Mutating a nanobody against the response regulator RstA

The starting design is a nanobody of 121 residues that has no reliably modelled position on its target, RstA, a bacterial response regulator of the OmpR family.

Target sequence: MQFGGLLLNQSRRHCELDGEVINLSDSEFDLLWLLASAADQVVSREFLTKSLRGIEYDGLDRTVDNKIVTLRKKLCDDSSTPKRIITVRGKGYLFVPDTW

Starting nanobody: EVQLVESGGGLVQPGGSLRLSCAASGSTYRILLMAWYRQAPGKGRELVAGIARGDDTNYADSVKGRFTISRDNAKNTLYLQMNSLRPEDTAVYYCAFYVRRPGRPYLYTYWGQGTLVTVSS

Modelled complex:
């Protein structure tokens, strides 16, 4: 799955941005994969949380909101004025497919 | 490995109904989430409805009140009941199963090949 410079490979759990390998945790990759699979569409926090519920990642149960903060940082998205992973207040998160 | 086959698509008039099915075959792992996606011509794929463990559901705003997602665990089959269909519902519909494979603490996604739904006069 590819959006501009962003490349996601589910089988290898591999993420590249502009040819550079981005090291994501399993929970970060799964969250990004879910958002990218619903590109250009708001996905609720509740749905994201329930979709990832029941998977014991690295023994830490972080919120979706905290994972988004980390994703923006690792993917060089501006946390104050994000253009790639957007917060839609009162609704959830949006992966913008054409800003990568 | 899991294989997913969608069925139930077709041509229907506005206001009509269709019921989509997605049958899973092969090895079944722990299924955490099942979903329907659609892709209209010239558009990106969009999430239509999801059903998580415990039968919690999520619907796109554009289909709320008209579409119902459900499952039959005994048959490993996912359904989408589509009522009050509109021309803008015309798309290829895909099912997706999100599973946890043994010994791997993350999601793995299986996709169906798609079934076409056309809503036209």
């Amino acid at each position: 799955m590819q959006f501009g410079g962003l490349l996601l490979n589910q089988s290898r759990r591999h993420c590249e941005l502009d040819g550079e390998v981005i090291n994501l945790s399993d929970s970060e990759f799964d969250l990004l994969w879910l958002l990218a699979s619903a590109a250009d569409q708001v996905v609720s926090r509740e749905f994201l949380t329930k979709s990832l519920r029941g998977i014991e990642y690295d023994g830490l149960d972080r919120t979706v909101d905290n994972k988004i903060v980390t994703l923006r940082k690792k993917l060089c998205d501006d946390s104050s004025t994000p253009k790639r992973i957007i917060t839609v207040r009162g609704k959830g998160y949006l992966f913008v497919p054409d800003t990568w | 490995e899991v294989q997913l086959v969608e069925s139930g698509g077709g041509l229907v008039q506005p206001g009509g109904s269709l019921r989509l099915s997605c049958a899973a075959s092969g090895s079944t792992y722990r299924i955490l989430l099942m979903a329907w996606y659609r892709q209209a011509p010239g558009k990106g794929r969009e999430l239509v409805a999801g059903i998580a463990r415990g039968d919690d559901t999520n619907y796109a705003d554009s289909v709320k009140g008209r579409f119902t997602i459900s499952r039959d665990n005994a048959k490993n089959t996912l359904y989408l009941q589509m009522n009050s269909l509109r021309p803008e519902d015309t798309a290829v519909y895909y099912c997706a199963f999100y599973v946890r494979r043994p010994g791997r603490p993350y999601l793995y996604t299986y996709w169906g090949q798609g079934t076409l739904v056309t809503v036209s006069s």

All structures and outcomes here are computer predictions, not measurements. Residues are numbered sequentially along each chain, without an antibody numbering scheme. Each step mutates the best design so far and is compared with it.

The first step pairs L33->F in CDR1 with T109->S in CDR3, and the design ranks worse. One mutation adds an aromatic ring and the other removes a methyl group. Neither design has a dependable pose, so no contact explains the result.

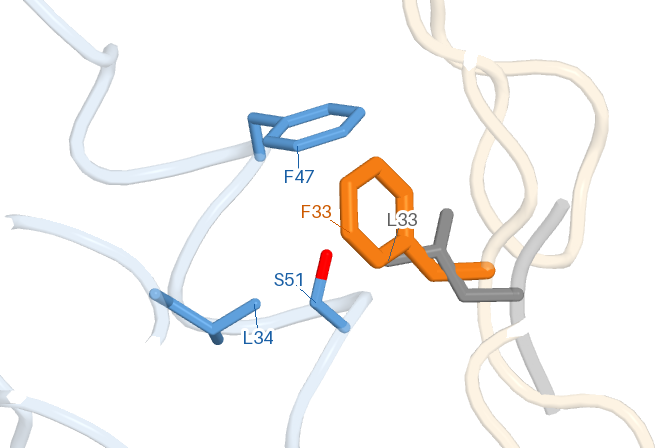
L33->F near target L34, F47 and S51, with the old side chain gray, the new one orange and the target's residues blue. Dashes in these pictures mark polar contacts in a single prediction; the description keeps to bonds found in a majority of the models.

G50->D in CDR2 ranks worse. It puts a negative charge where there was no side chain, and the nanobody's placement remains uncertain.

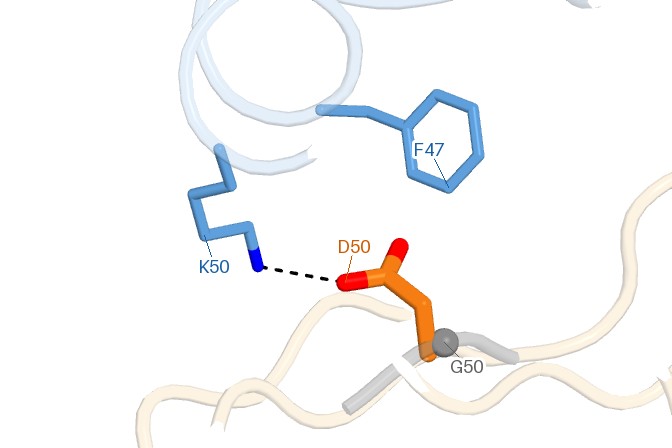
G50->D near target F47 and K50.

With L107->Y in CDR3, the design ranks worse. A branched aliphatic side chain becomes a larger, partly polar ring, again with no trustworthy contacts to interpret.

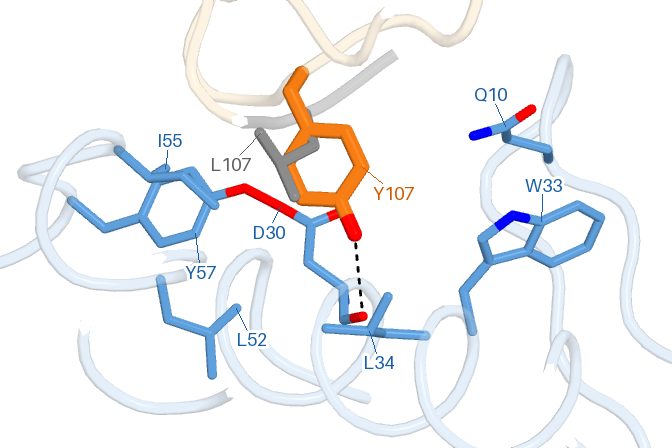
L107->Y among target Q10, D30, W33, L34, L52, I55 and Y57.

G50->K in CDR2 also ranks worse, and the pose stays unresolved. Since both charges fare poorly here, the position may have little room for a side chain or little tolerance for charge.

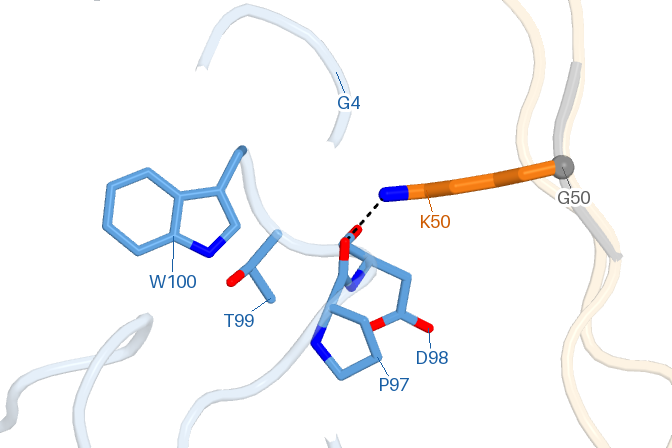
G50->K, with the old binder laid onto the new pose, near target G4, P97, D98, T99 and W100.

Y98->F in CDR3 ranks better and is carried forward. The nanobody now has a definite pose, with F98 resting against L34 on a target helix. The mutation removes only a hydroxyl, which suggests that this greasy patch prefers a wholly nonpolar ring.

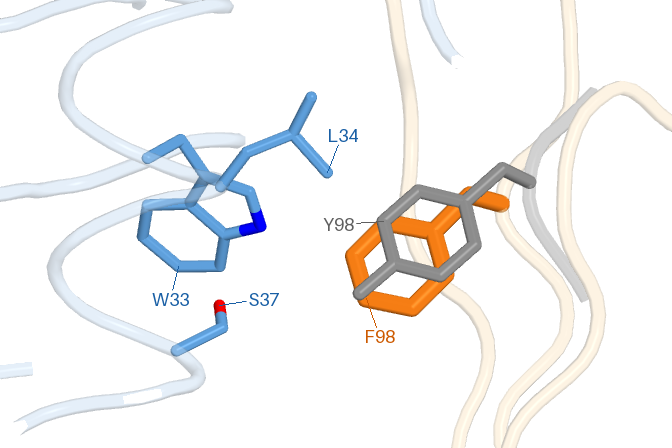
Y98->F beside target W33, L34 and S37.

N58->Q in CDR2 ranks better and is kept. The asparagine lay against the target's F47. Glutamine holds that contact, adds the target's V43, and hydrogen bonds to the backbone of target V42 and S44. One extra methylene apparently brings the amide within reach of this loop, outweighing a lost hydrogen bond from the nanobody's R30 to the backbone of target G54.

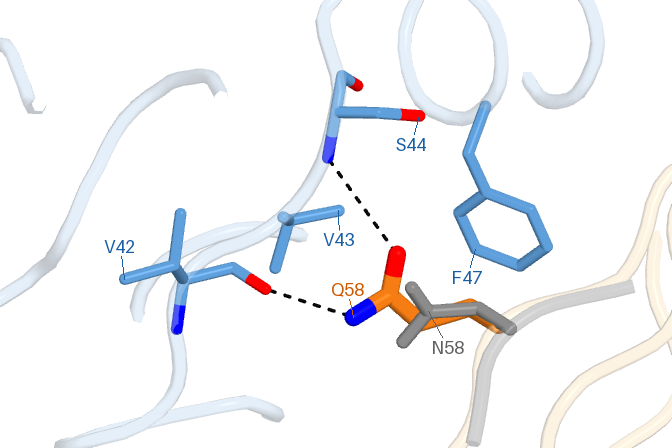
N58->Q with target V42, V43, S44 and F47.

After F98->K in CDR3, the design ranks far worse. The ring lay against target W33 and L34, whereas lysine only grazes target Q10 and S51. Framework residues pick up contacts, but the nanobody's L32 and R100 leave target I55, and its L107 loses a backbone hydrogen bond to target R13. A charged side chain seems a poor substitute on this hydrophobic patch.

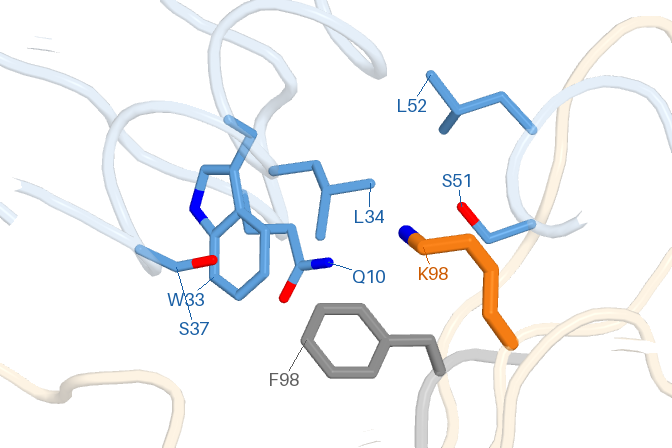
F98->K among target Q10, W33, L34, S37, S51 and L52.

Y106->P in CDR3 ranks far worse. Tyrosine leaned on the target's R13 and D26, while proline touches its D26, I55 and Y57. The nanobody's P105 takes over the R13 contact, but its F98 leaves target W33 and its R100 leaves target I55. Proline restricts the backbone, so it may reshape the loop as well as remove the aromatic ring.

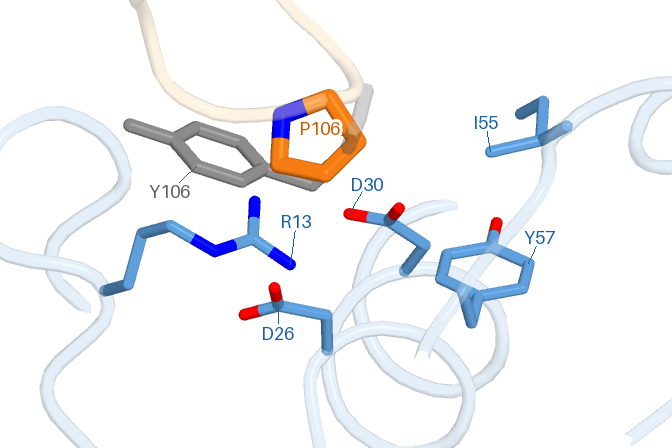
Y106->P with target R13, D26, D30, I55 and Y57.

At the same position, Y106->H ranks worse. Histidine keeps both of tyrosine's partners, target R13 and D26, and even adds a hydrogen bond to R13. The contacts do not explain the drop, though the larger ring may cover the arginine better.

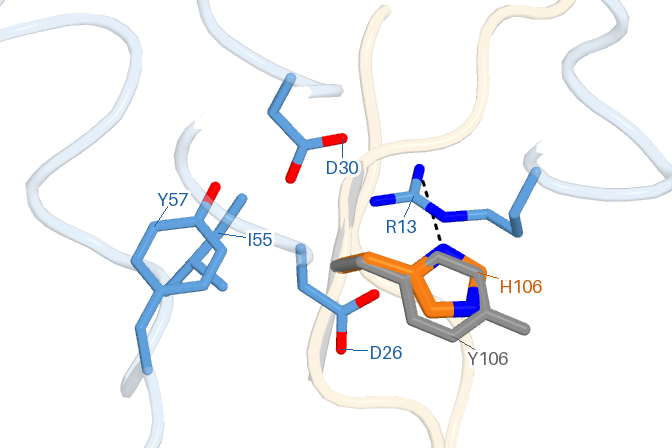
Y106->H with target R13, D26, D30, I55 and Y57.

The design with D56->V in CDR2 ranks better and becomes the best design so far. Aspartate formed a salt bridge with the target's K50, but also sat near its negatively charged E46. Valine gives up the bridge and nestles against target E46, F47 and K50. Relief from repulsion and added nonpolar contact are probably worth more than the ion pair.

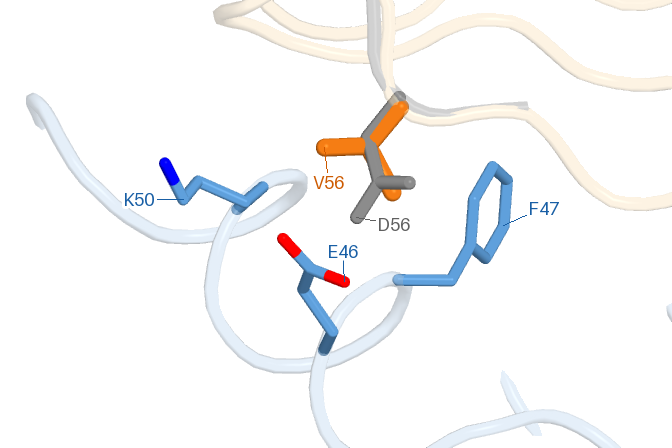
D56->V against target E46, F47 and K50.

T109->R in CDR3 ranks far worse. Threonine hydrogen bonded to target W33 and, through its backbone, to target Q10. Arginine merely lies against W33. The nanobody's F98 also leaves target L34, its L107 loses the bond to target R13, and its Y108 leaves Q10, suggesting that the long side chain displaces this stretch of CDR3.

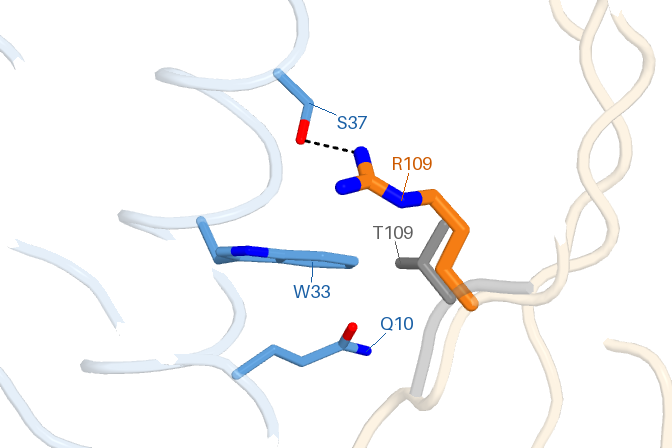
T109->R near target Q10, W33 and S37.

L33->A in CDR1 ranks about the same, and leucine stays. Leucine touched the target's F47 and S51, and alanine reaches only S51. This particular contact with F47 therefore seems to contribute little.

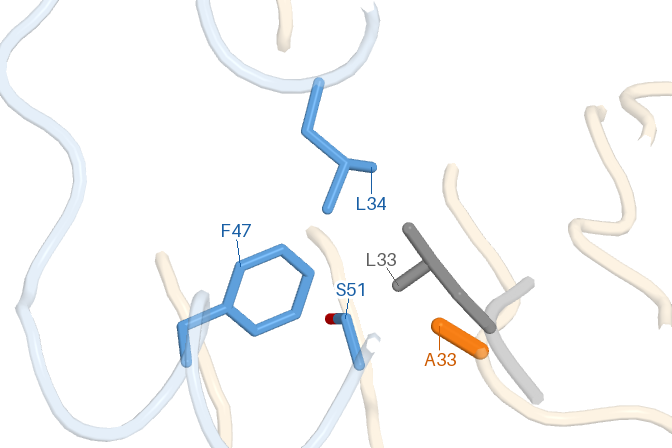
L33->A near target L34, F47 and S51.

Together, R53->H in CDR2 and R100->L in CDR3 rank better, and both are carried forward. The nanobody's R53 lay against the target's own R53, and histidine keeps that contact while adding target K50. Leucine, like the arginine it replaces, touches target I55. Meanwhile the nanobody's T109 trades its hydrogen bond to target W33 for one to Q10. Less positive charge beside basic residues and a nonpolar partner for isoleucine are both plausible benefits, but neither mutation is tested alone.

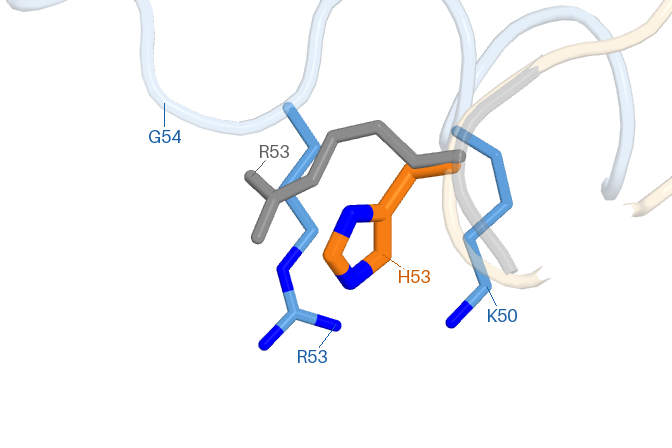
R53->H beside target K50, R53 and G54.

Combining T57->I in CDR2 with Y106->L in CDR3 ranks worse. Residue 57 only brushes the target's F47 in either form. Leucine retains tyrosine's contacts with target R13 and D26 and adds target Y57, so lost contacts are not the explanation. The result fits a preference for tyrosine at 106, although the isoleucine could also be responsible.

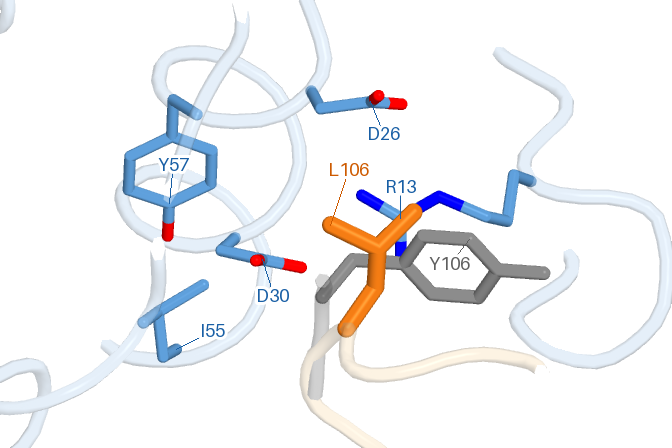
Y106->L with target R13, D26, D30, I55 and Y57.

L32->M in CDR1 leaves the ranking essentially unchanged and is not kept. Both nonpolar side chains rest on the target's I55. Elsewhere, the nanobody's L33 gains target L34, its L107 gains a backbone hydrogen bond to target Q10, and its H53 loses target R53, with no evident net effect.

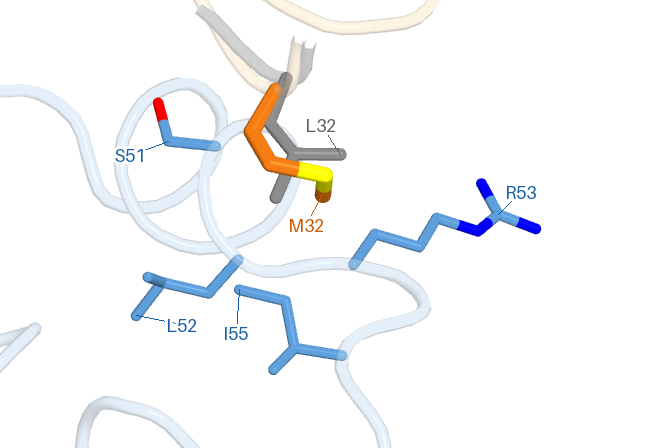
L32->M near target S51, L52, R53 and I55.

With Y108->P in CDR3, the design ranks far worse. Tyrosine only skimmed target Q10 and S11, and proline makes no lasting contact. The larger changes are nearby: the nanobody's L107 loses its backbone hydrogen bond to target D30, and both L107 and F98 leave target L34. Residue 108 may matter mainly by supporting the shape of the loop.

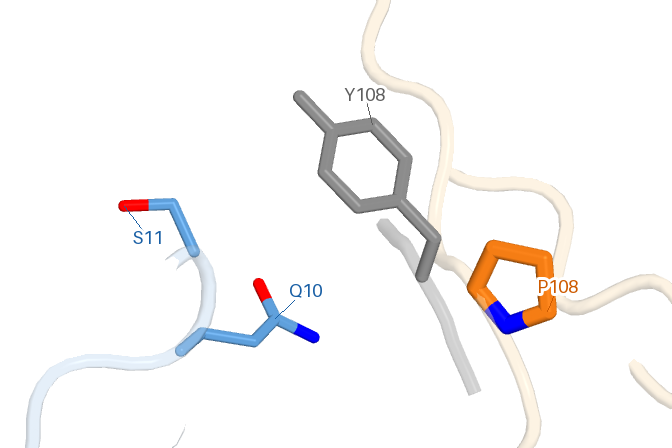
Y108->P near target Q10 and S11.

Y108->N and T109->Y, both in CDR3, rank far worse as a pair. Asparagine loses tyrosine's faint contact with the target. The new Y109 lies against target Q10 and W33 but lacks threonine's hydrogen bonds to Q10. Despite new contacts at target W33 and S37, the nanobody's L107 loses its bond to target R13 and its A52 leaves target S51. Bulk at 109 may again be a problem, but the two effects cannot be separated.

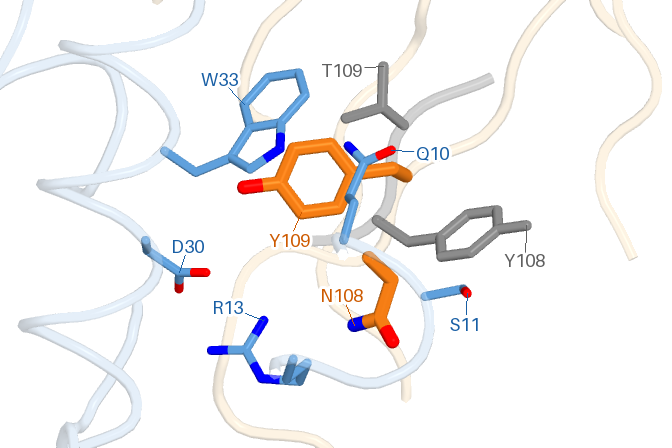
T109->Y and Y108->N among target Q10, S11, R13, D30 and W33.

L107->Q in CDR3 ranks worse. Leucine sat among the target's D30, L34, L52 and I55, with backbone hydrogen bonds to R13 and D30. Glutamine preserves those bonds and adds one to the backbone of target S51, but loses L34 and L52. Given the earlier tyrosine result, this pocket appears to favor a nonpolar side chain of about leucine's size.

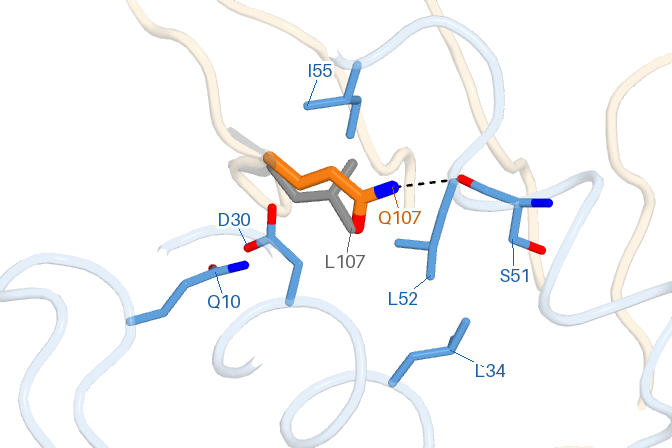
L107->Q among target Q10, D30, L34, S51, L52 and I55.

I51->F in CDR2 ranks worse. Both side chains make only glancing contact with the target's F47. A few contacts are gained elsewhere, while the nanobody's A52 loses target S51. The larger ring may nudge CDR2, but the contacts offer no clear cause.

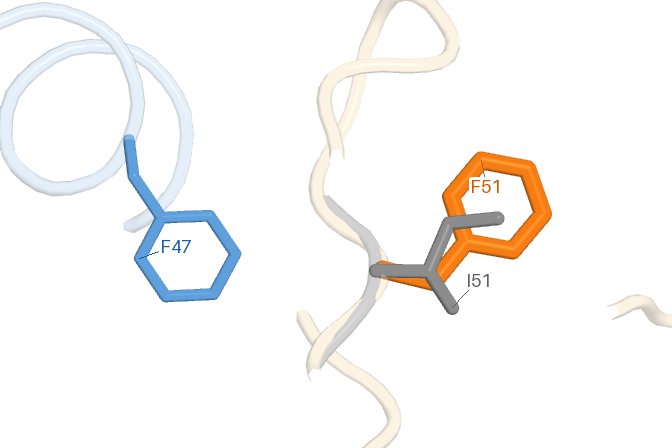
I51->F near target F47.

The best design overall carries R53->H, D56->V, N58->Q, Y98->F and R100->L. It ranks far better than the start, and its interface is predicted with confidence.

Final nanobody: EVQLVESGGGLVQPGGSLRLSCAASGSTYRILLMAWYRQAPGKGRELVAGIAHGDVTQYADSVKGRFTISRDNAKNTLYLQMNSLRPEDTAVYYCAFFVLRPGRPYLYTYWGQGTLVTVSS

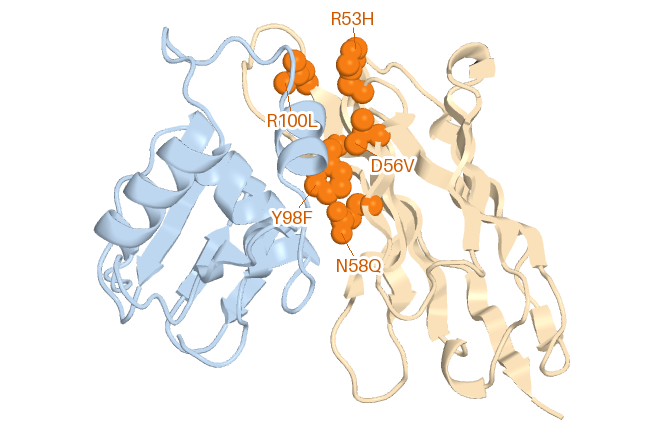
The whole final complex, with the target pale blue, the binder pale orange and the side chains that differ from the start as orange spheres.

The predictions favor a CDR3 that covers the target's hydrophobic L34, L52 and I55. That calls for phenylalanine at nanobody position 98 and leucine at 107, with L100 and a nonpolar residue at 32 also meeting I55. Around this core, they favor tyrosine at 106 against target R13 and D26, a backbone at 107 that hydrogen bonds to target R13 and D30, and the small, polar threonine at 109 bonding to target Q10.

In CDR2, the predictions favor valine at 56 against target E46, F47 and K50, and glutamine at 58 to reach the backbone of target V42 and S44. Histidine at 53 lies beside target K50 and R53, though its benefit is seen only together with L100. The nanobody's R30 and A52 and its framework residues Y37 and L47 add contacts whose importance is untested, while position 33 tolerates a smaller side chain.

The changes to avoid, by these predictions, are charge at 50 or 98, an acid at 56, polar side chains at 107, proline at 106 or 108, and extra bulk at 51 or 109. A new hydrogen bond does not by itself improve predicted binding here, and the largest drops all come with disturbed CDR3 contacts beyond the mutated residues.